# Editing a minibinder against a Veillonella OmpH family protein

The binder covered a mostly helical surface of an OmpH family outer membrane protein from Veillonella, where nonpolar side chains lie among polar and charged ones. All structures and binding outcomes described here were computed, and none was measured.

Target sequence: MNKKMMRTIAISMMLVTSVGFLAGCGSTQQVGYVDVAKIASDTTKGQEIDKNLQAKNQELMQKLQQVAAAGDEAATAQVQQASEQEFYNYRVAQNKEFKTAVENATAEIAKEKKLDVVFQKAAVVNGGLDVTDDVINKLGKAATTSTDTATTAATK

Starting binder, 66 residues: KKKKEKIEKARKAMFIAMMVADFNGDDNELYEAAEKALEELLKEVDDDDDEEAKQQAKFDLSLLRR

Predicted starting complex, target first:
């Protein structure tokens, strides 16, 4: 028996058994999933954070270029290491905001769809309700097409 | 124009991969995929006359490796 097939059958049987202690209005446990990468790319929140990271990147690159122009390789390496640390700290703070926004929107969708739990798509082998688009709409769907995105970027 | 679009797509993919990896709690596979995409972009840009894009790609790559 395939590990995939055995896992699918076992998961379904285990979920039915486990849901017995959760017996409420539903007859089975309802599971959803989200594609976080799509949420990051297609929401105004995700694109805002992407823009903020790009701006910080540009700021740090300009600082590095100024030091590099002096020709001091040791100073340049020190500023590059400091920039990597500063970007990491900034990235962590920005992505914490993104994570919080996604978790809050997903919790609202779970209540609306009567889902008991929502997983990331990568954690789901088979089944579950895909609520990625619902979460994107809740957070604010970005007006991103390949043409619109390219035009906006070109004017900036 | 297609080269500039490729560069922007790769940079956006890099930042999205960082966001997803941080969301997952340091998913090394996503960081490695982003690094690989930028390395391929850097090879393509090295053959071009877009010096600004070359410098930006090298700097972006350095931020991933930490």
């Amino acid at each position: 028996m395939n590990k995939k097939m055995m896992r699918t059958i076992a998961i379904s049987m285990m979920l039915v058994t486990s849901v017995g202690f959760l017996a409420g209005c539903g007859s089975t446990q309802q599971v959803g999933y989200v594609d976080v990468a799509k949420i990051a790319s297609d929401t105004t929140k995700g694109q805002e954070i992407d823009k903020n990271l790009q701006a910080k990147n540009q700021e740090l690159m300009q600082k590095l270029q100024q030091v590099a122009a002096a020709g001091d390789e040791a100073a340049t390496a020190q500023v590059q290491q400091a920039s990597e640390q500063e970007f990491y700290n900034y990235r962590v703070a920005q992505n914490k905001e993104f994570k919080t926004a996604v978790e809050n929107a997903t919790a609202e969708i779970a209540k609306e769809k009567k889902l008991d739990v929502v997983f990331q798509k990568a954690a789901v082998v088979n089944g579950g309700l895909d609520v990625t688009d619902d979460v994107i709409n809740k957070l604010g769907k970005a007006a991103t097409t390949s043409t619109d995105t390219a035009t906006t970027a070109a004017t900036k | 124009k297609k080269k500039k679009e490729k560069i922007e797509k790769a940079r956006k993919a890099m930042f999205i991969a960082m966001m997803v990896a941080d969301f997952n709690g340091d998913d090394n596979e996503l960081y490695e995929a982003a690094e690989k995409a930028l390395e391929e972009l850097l090879k393509e840009v090295d053959d071009d006359d877009d010096e600004e894009a070359k410098q930006q790609a090298k700097f972006d790559l350095s931020l991933l490796r930490r």

The binder met this surface mainly with its first and third helices. Each candidate was made from, and compared with, the current lead, initially the starting binder. Edited positions always belong to the binder.

## Leu63Ala

Leu63, in the third helix, lay against target Asn57, Glu84 and Phe87. With alanine there, predicted affinity worsened, and the edit was dropped. The complex could not be modelled reliably, so the new contacts were unknown, but alanine was probably too short to cover the phenylalanine ring.

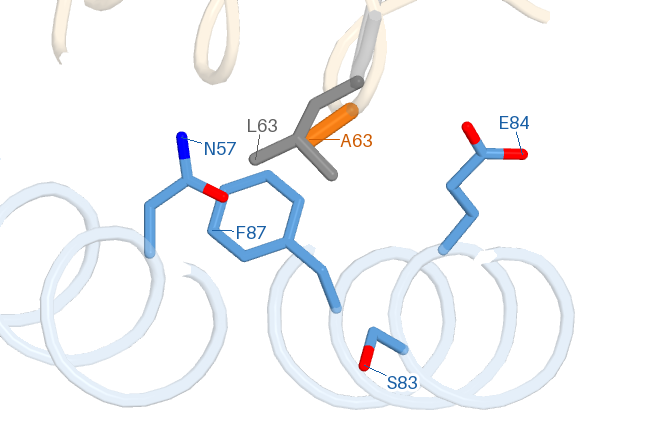
Leu63Ala beside target Asn57, Glu84 and Phe87, with the old side chain in gray, the new one in orange and target residues in blue. Here and below, any dashes link polar atoms that lie close in one sampled model; only those that persist from model to model count as bonds in the text.

## Gln56Asn

Gln56, also in the third helix, hydrogen-bonded to target Asn57. In predicted binding, Gln56Asn was a step backward from the current lead and was discarded. No dependable binding geometry emerged. Asparagine keeps the amide but is a carbon shorter, which may have put its partner out of reach.

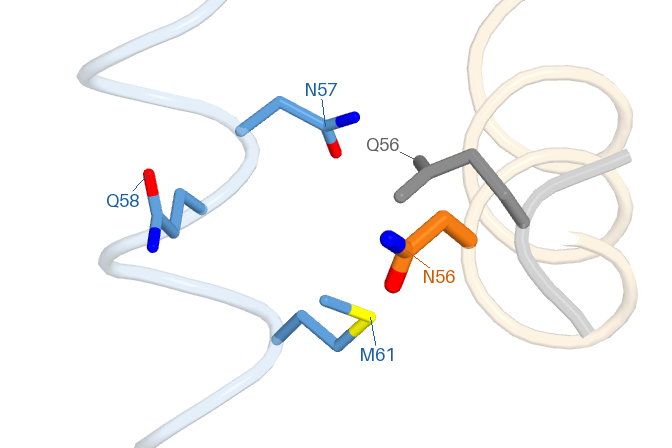
Gln56Asn with target Asn57, Gln58 and Met61.

## Gln56Asn/Phe59Leu

This candidate shortened Gln56 again and also replaced Phe59, which rested on target Asn57, Leu60, Met61 and Leu64. After these edits, the binder was predicted to bind more loosely, and neither was kept. Its placement was again uncertain. Since Gln56Asn was unfavorable alone, the effect of Leu59 could not be judged.

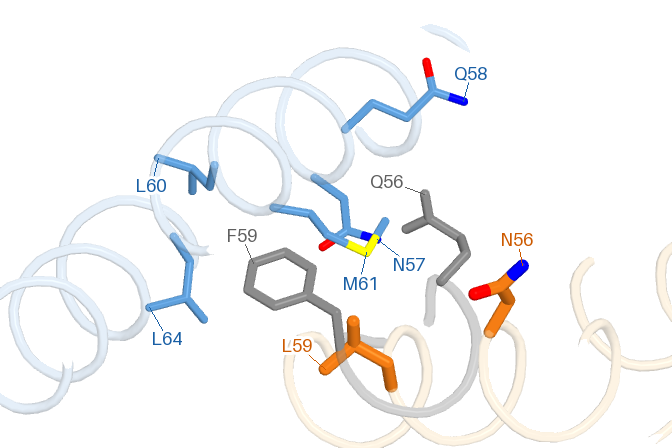
Gln56Asn/Phe59Leu with target Asn57, Leu60, Met61 and Leu64.

## Asp60Asn

Asp60, in the third helix, hydrogen-bonded to target Asn57. With asparagine there, predicted affinity improved greatly, and this candidate became the current lead.

Asn60 kept the hydrogen bond. In the binder's first helix, Arg11 gained a salt bridge to target Asp50 and contact with Gln54, while Met18 gained a backbone hydrogen bond to target Asn95. A neutral amide is less costly to bury than a carboxylate, which may have let the whole binder settle better.

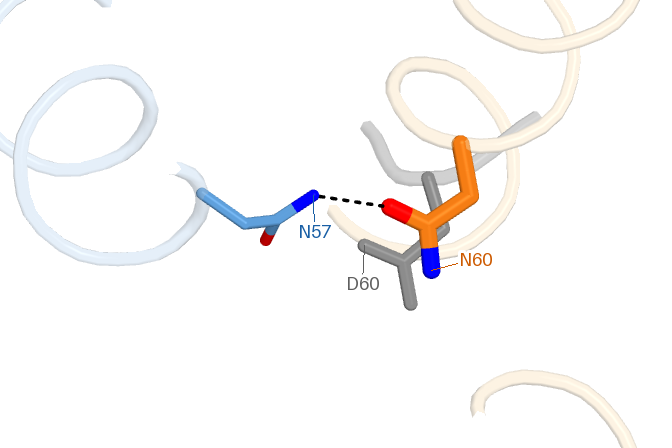
Asp60Asn with target Asn57.

## Arg11Gln/Asp22Glu

In the first helix, Arg11 paired with target Asp50 and touched Gln54, while Asp22 formed a salt bridge to target Arg91 and a hydrogen bond to Asn95. For predicted binding, the two edits were neither a gain nor a loss, and the lead stood.

Gln11 only grazed target Gln54 and Asn57. Glu22 lay against target Asn95 and Lys99, with a backbone hydrogen bond to the latter. Both salt bridges disappeared, suggesting that neither was essential.

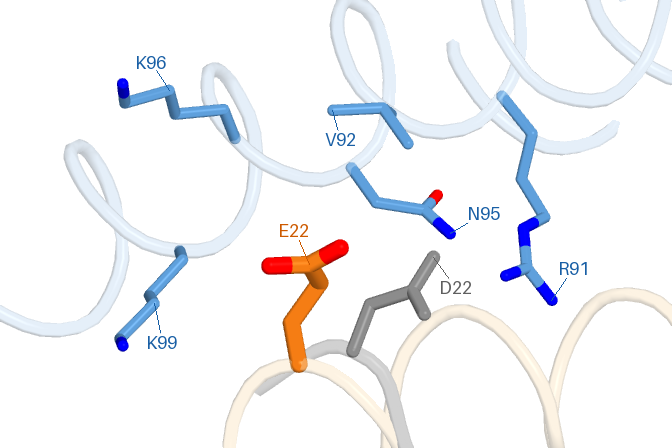
Asp22Glu with target Arg91, Asn95 and Lys99.

## Phe15Met/Asn24Thr

Phe15, in the first helix, covered target Asp50, Leu53, Gln54 and Phe87, and Asn24 hydrogen-bonded to target Gln120, on a strand. After these edits, the binder was expected to bind as before, and they were not adopted.

Met15 retained target Leu53 and Phe87, and Thr24 touched Gln120 without the hydrogen bond. Neither the aromatic ring nor that bond appeared necessary, although opposing effects could have cancelled.

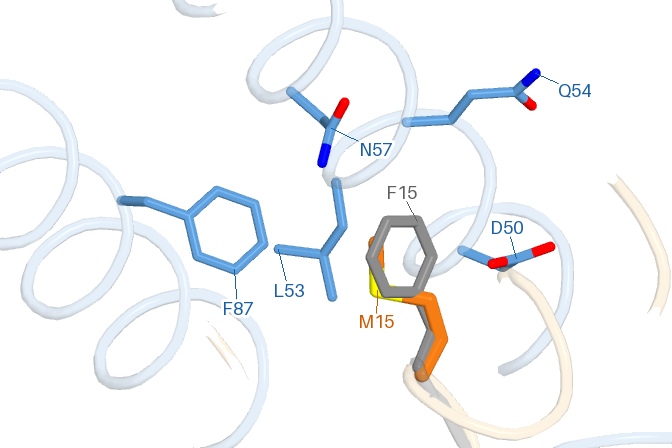
Phe15Met with target Asp50, Leu53, Gln54 and Phe87.

## Asp22Glu

Asp22, the partner of target Arg91 and Asn95, was next lengthened on its own. Predicted affinity was maintained, leaving the lead unchanged. Glu22 touched target Asn95 but made neither the salt bridge nor the hydrogen bond. Binder Phe15 moved from target Gln54 and Phe87 toward Ala40 and Ile49, so repacking may have offset the loss.

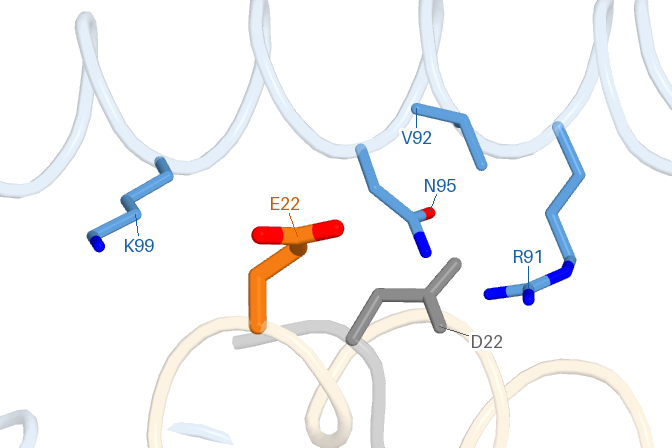
Asp22Glu with target Arg91, Asn95 and Lys99.

## Leu63Pro

In the current lead, Leu63 rested on target Glu84 and Phe87. In terms of predicted binding, proline was a large step backward and was rejected.

Pro63 merely brushed target Phe87 and Arg91, the binder moved on the surface, and its Phe15 and Met18 both lost target Phe87. Proline lacks the backbone NH that a helix needs, so it probably distorted the helix besides removing leucine's bulk.

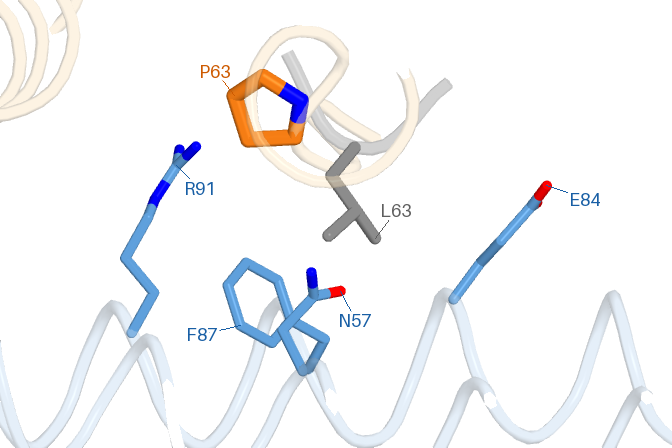
Leu63Pro with target Glu84, Phe87 and Arg91.

## Val20Leu

Val20, in the first helix, sat against target Val36 and Ala37. After Val20Leu, the binder was predicted to bind more loosely, so valine stayed. Leu20 touched only target Val36, while binder Ile16 lost target Ser41 and binder Met19 exchanged target Ala40 for Val36. The longer side chain may have nudged the helix out of a close fit.

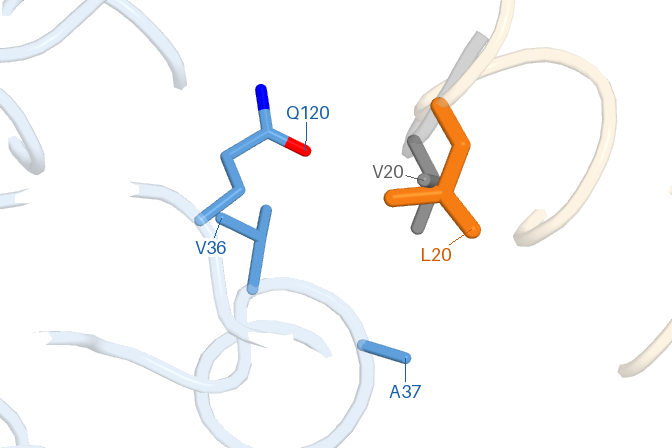
Val20Leu with target Val36, Ala37 and Gln120.

## Arg11Ser

Arg11 formed a salt bridge with target Asp50 and leaned on Gln54. With serine there, predicted affinity held level, and the lead was retained. Ser11 made no persistent contact with the target. As with Gln11, the salt bridge seemed dispensable, perhaps because water competes well for exposed charges.

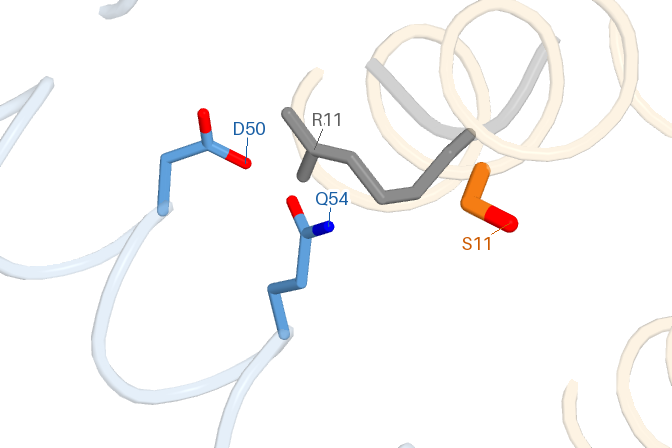
Arg11Ser with target Asp50 and Gln54.

## Met18Gln

Met18, in the first helix, lay across target Phe87 and Arg91, with a backbone hydrogen bond to Asn95. For predicted binding, glutamine was neither better nor worse and was not kept. Gln18 retained only target Arg91, while binder Phe15 moved toward target Ile49 and binder Ile16 reached target Ala40. These adjustments may have compensated for the more polar side chain.

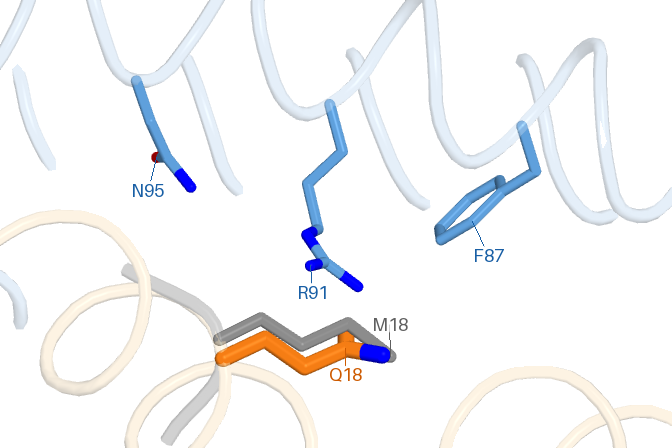
Met18Gln with target Phe87, Arg91 and Asn95.

## Asn24Leu

Asn24 hydrogen-bonded to target Gln120. After Asn24Leu, the binder was predicted to bind as before, and the lead stood. Leu24 contacted target Val36 and Gln120, but binder Asp22 lost its bonds to target Arg91 and Asn95. Added nonpolar contact may have balanced the lost polar interactions.

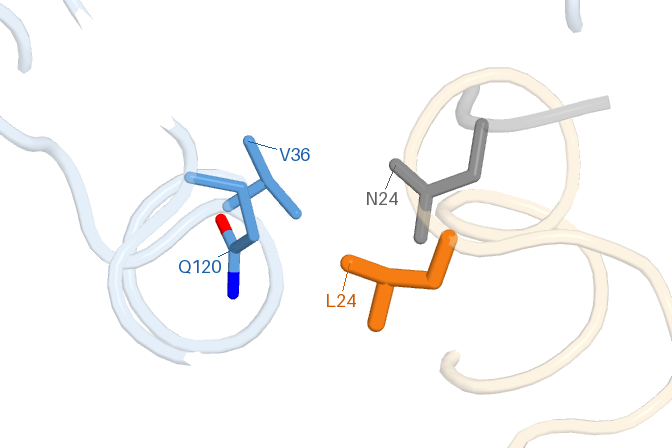
Asn24Leu with target Val36 and Gln120.

## Ile16Leu/Gln55Leu

Ile16, in the first helix, touched target Ala37 and Ser41, and Gln55, in the third, touched target Met61. With leucine at both positions, predicted affinity improved, and the pair entered the current lead.

Leu16 kept only target Ala37, whereas Leu55 spread across target Met61, Leu64 and Gln65. Covering that largely nonpolar patch was a plausible source of the gain, but neither edit was tested alone.

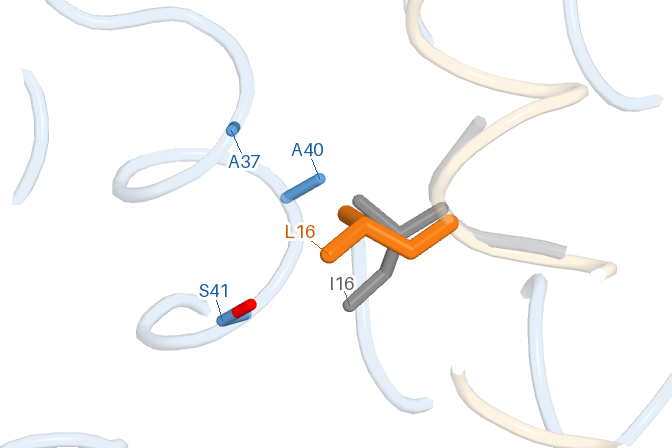
Ile16Leu with target Ala37, Ala40 and Ser41.

## Lys1Ser

Lys1, at the binder's amino terminus, had no lasting contact with the target. In predicted binding, Lys1Ser was an improvement over the current lead and was carried forward. Ser1 also stayed clear of the target, so the contacts did not explain the gain.

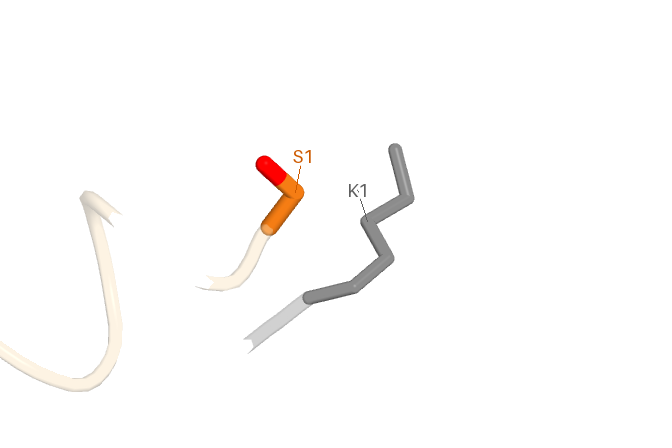
Lys1Ser, with no target residue close enough to be drawn.

## Leu16Phe/Arg66Gln

Leu16 touched target Ala37, and Arg66, the binder's last residue, formed a salt bridge with target Glu84. After these edits, the binder was expected to bind as before, and neither was adopted.

Phe16 reached target Ala40, Ser41 and Asp50, Gln66 hydrogen-bonded to the backbone of target Glu84, and binder Arg11 regained its bridge to target Asp50. There was apparently room for a ring, but the new contacts brought no net benefit.

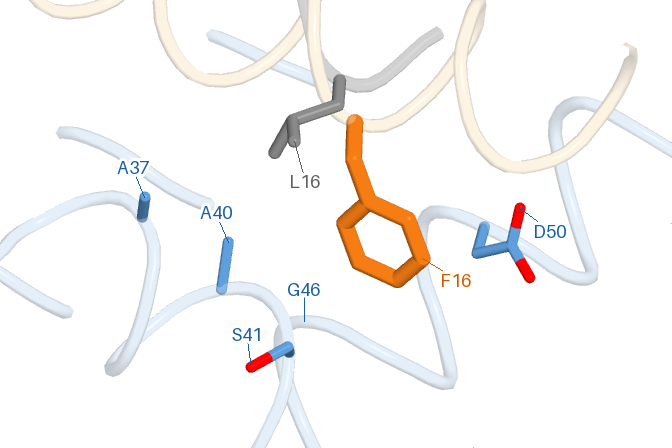
Leu16Phe with target Ala37, Ala40, Ser41 and Asp50.

## Asp22Gln/Leu55Ile

Asp22 bonded to target Arg91 and Asn95, while Leu55 covered target Met61, Leu64 and Gln65. With both replaced, predicted affinity worsened, and the pair was discarded.

Gln22 lost the salt bridge, instead touching target Lys99 and hydrogen-bonding to the backbone of Asn95. Ile55 kept only target Leu64. Because Glu22 had lost the same bridge harmlessly, reduced coverage by the β-branched isoleucine was a reasonable suspect, though loss of the negative charge could also have mattered.

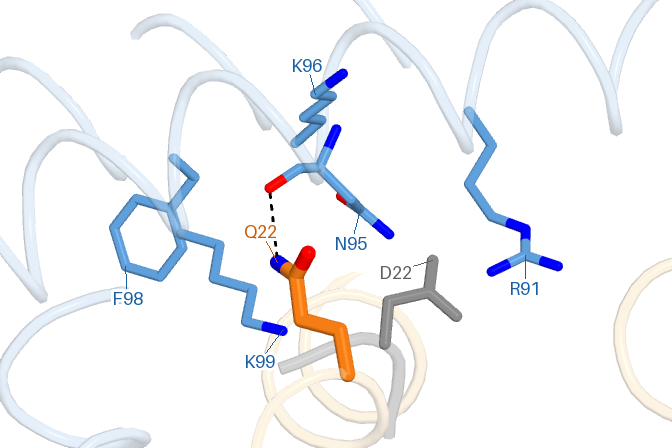
Asp22Gln with target Arg91, Asn95 and Lys99.

## Phe59Tyr

Phe59 nestled among target Leu60, Met61, Leu64 and Ser83. In predicted binding, tyrosine was a step backward, so phenylalanine remained. Tyr59 lost target Leu60 and reached Gln80, and binder Met18 lost its backbone hydrogen bond to target Asn95. The added hydroxyl probably drew the ring away from part of its nonpolar seat.

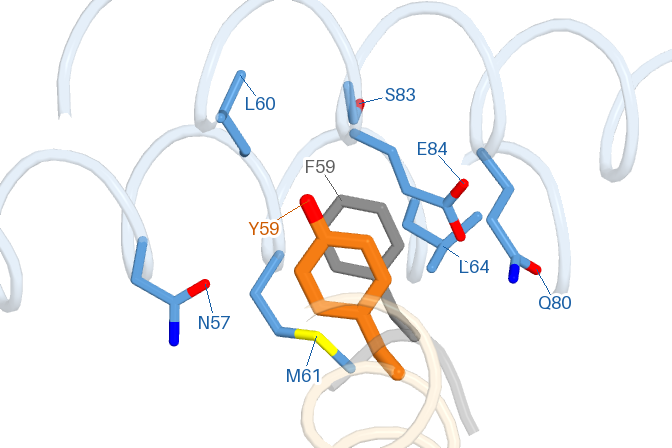
Phe59Tyr with target Leu60, Met61, Leu64, Gln80 and Ser83.

## Tyr31Asp

Tyr31, in the second helix, hydrogen-bonded to target Arg91. After Tyr31Asp, the binder was predicted to bind far more loosely, and the edit was rejected.

Despite its complementary charge, Asp31 formed no stable contact with the target, and binder Met18 again lost its bond to target Asn95. Aspartate was probably too short to reach the arginine, and removing the ring may also have weakened the binder's own packing.

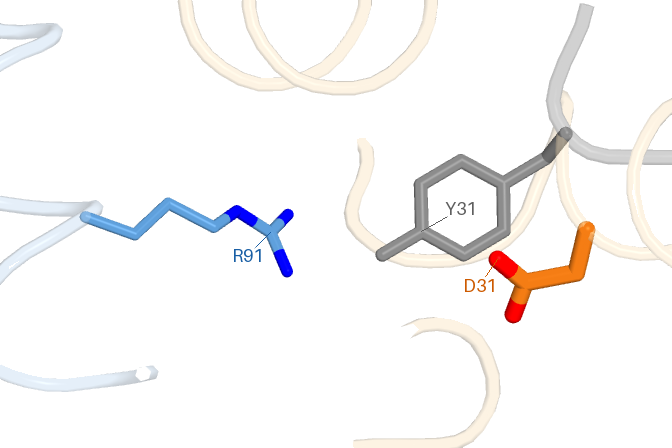
Tyr31Asp with target Arg91.

## Phe15Ile/Asn24Thr

Phe15 lay against target Leu53, Gln54, Asn57 and Phe87, and Asn24 hydrogen-bonded to target Gln120. With isoleucine and threonine in their places, predicted affinity improved, and both edits were kept.

Ile15 contacted target Asp50, Leu53 and Gln54, and Thr24 rested on Gln120. Binder Arg11 gained contact with target Asn57 and Gln58. The compact isoleucine may have let the first helix approach more closely. Thr24 had brought no gain alongside Met15, but the lead had changed since then, so neither edit could be credited alone.

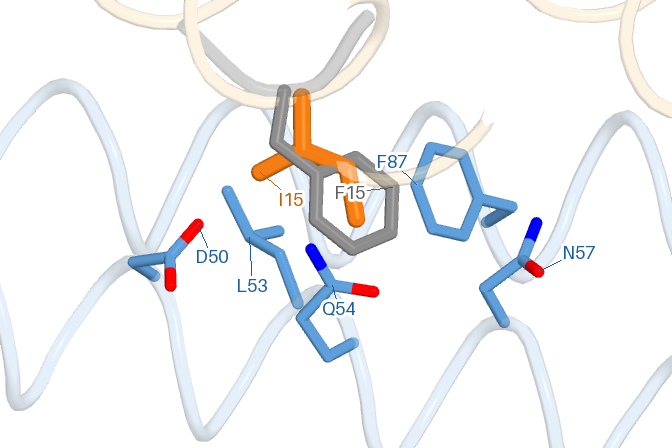
Phe15Ile with target Asp50, Leu53, Gln54, Asn57 and Phe87.

## The resulting design

The best design overall carried Lys1Ser/Phe15Ile/Ile16Leu/Asn24Thr/Gln55Leu/Asp60Asn. It was predicted to bind far better than the starting binder, and its interface was modelled with confidence.

Final sequence: SKKKEKIEKARKAMILAMMVADFTGDDNELYEAAEKALEELLKEVDDDDDEEAKLQAKFNLSLLRR

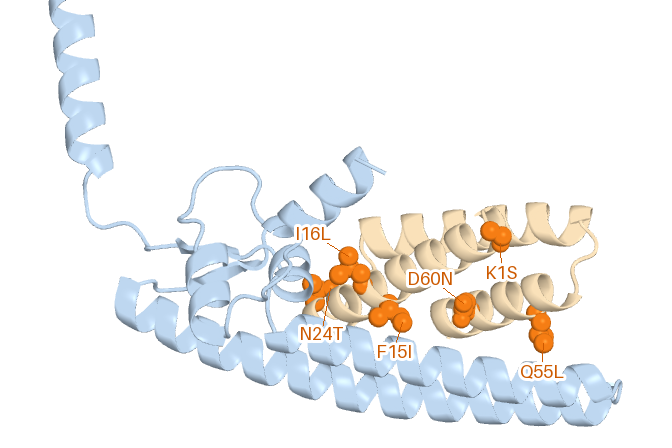
The final complex, with the target in pale blue, the binder in pale orange and side chains that differ from the start as orange spheres.

## What the predictions favor for this target

The predictions favored nonpolar side chains of well-matched size along two binder helices. In the first, these were Ile15 against target Leu53 and a compact Val20 against target Val36 and Ala37. Binder Met19 and Phe23, never edited, covered the nonpolar surface formed by target Ile49, Phe98 and Val102. In the third helix, Leu55 and Phe59 were favored around target Met61 and Leu64, and Leu63 against target Phe87.

Among polar contacts, the predictions strongly preferred neutral Asn60 to aspartate opposite target Asn57, and binder Tyr31 to aspartate opposite target Arg91. Glutamine was preferred to the shorter asparagine at binder position 56. Binder positions 11, 16, 18, 24 and 66 appeared more tolerant, as did an acid of either length at 22, and no individual salt bridge appeared essential. Ser1 was favored for reasons the interface did not reveal.

The changes to avoid, according to the predictions, were alanine or proline at binder position 63, aspartate at 31 or 60, leucine at 20, asparagine at 56, tyrosine at 59, and the combination of Gln22 with Ile55.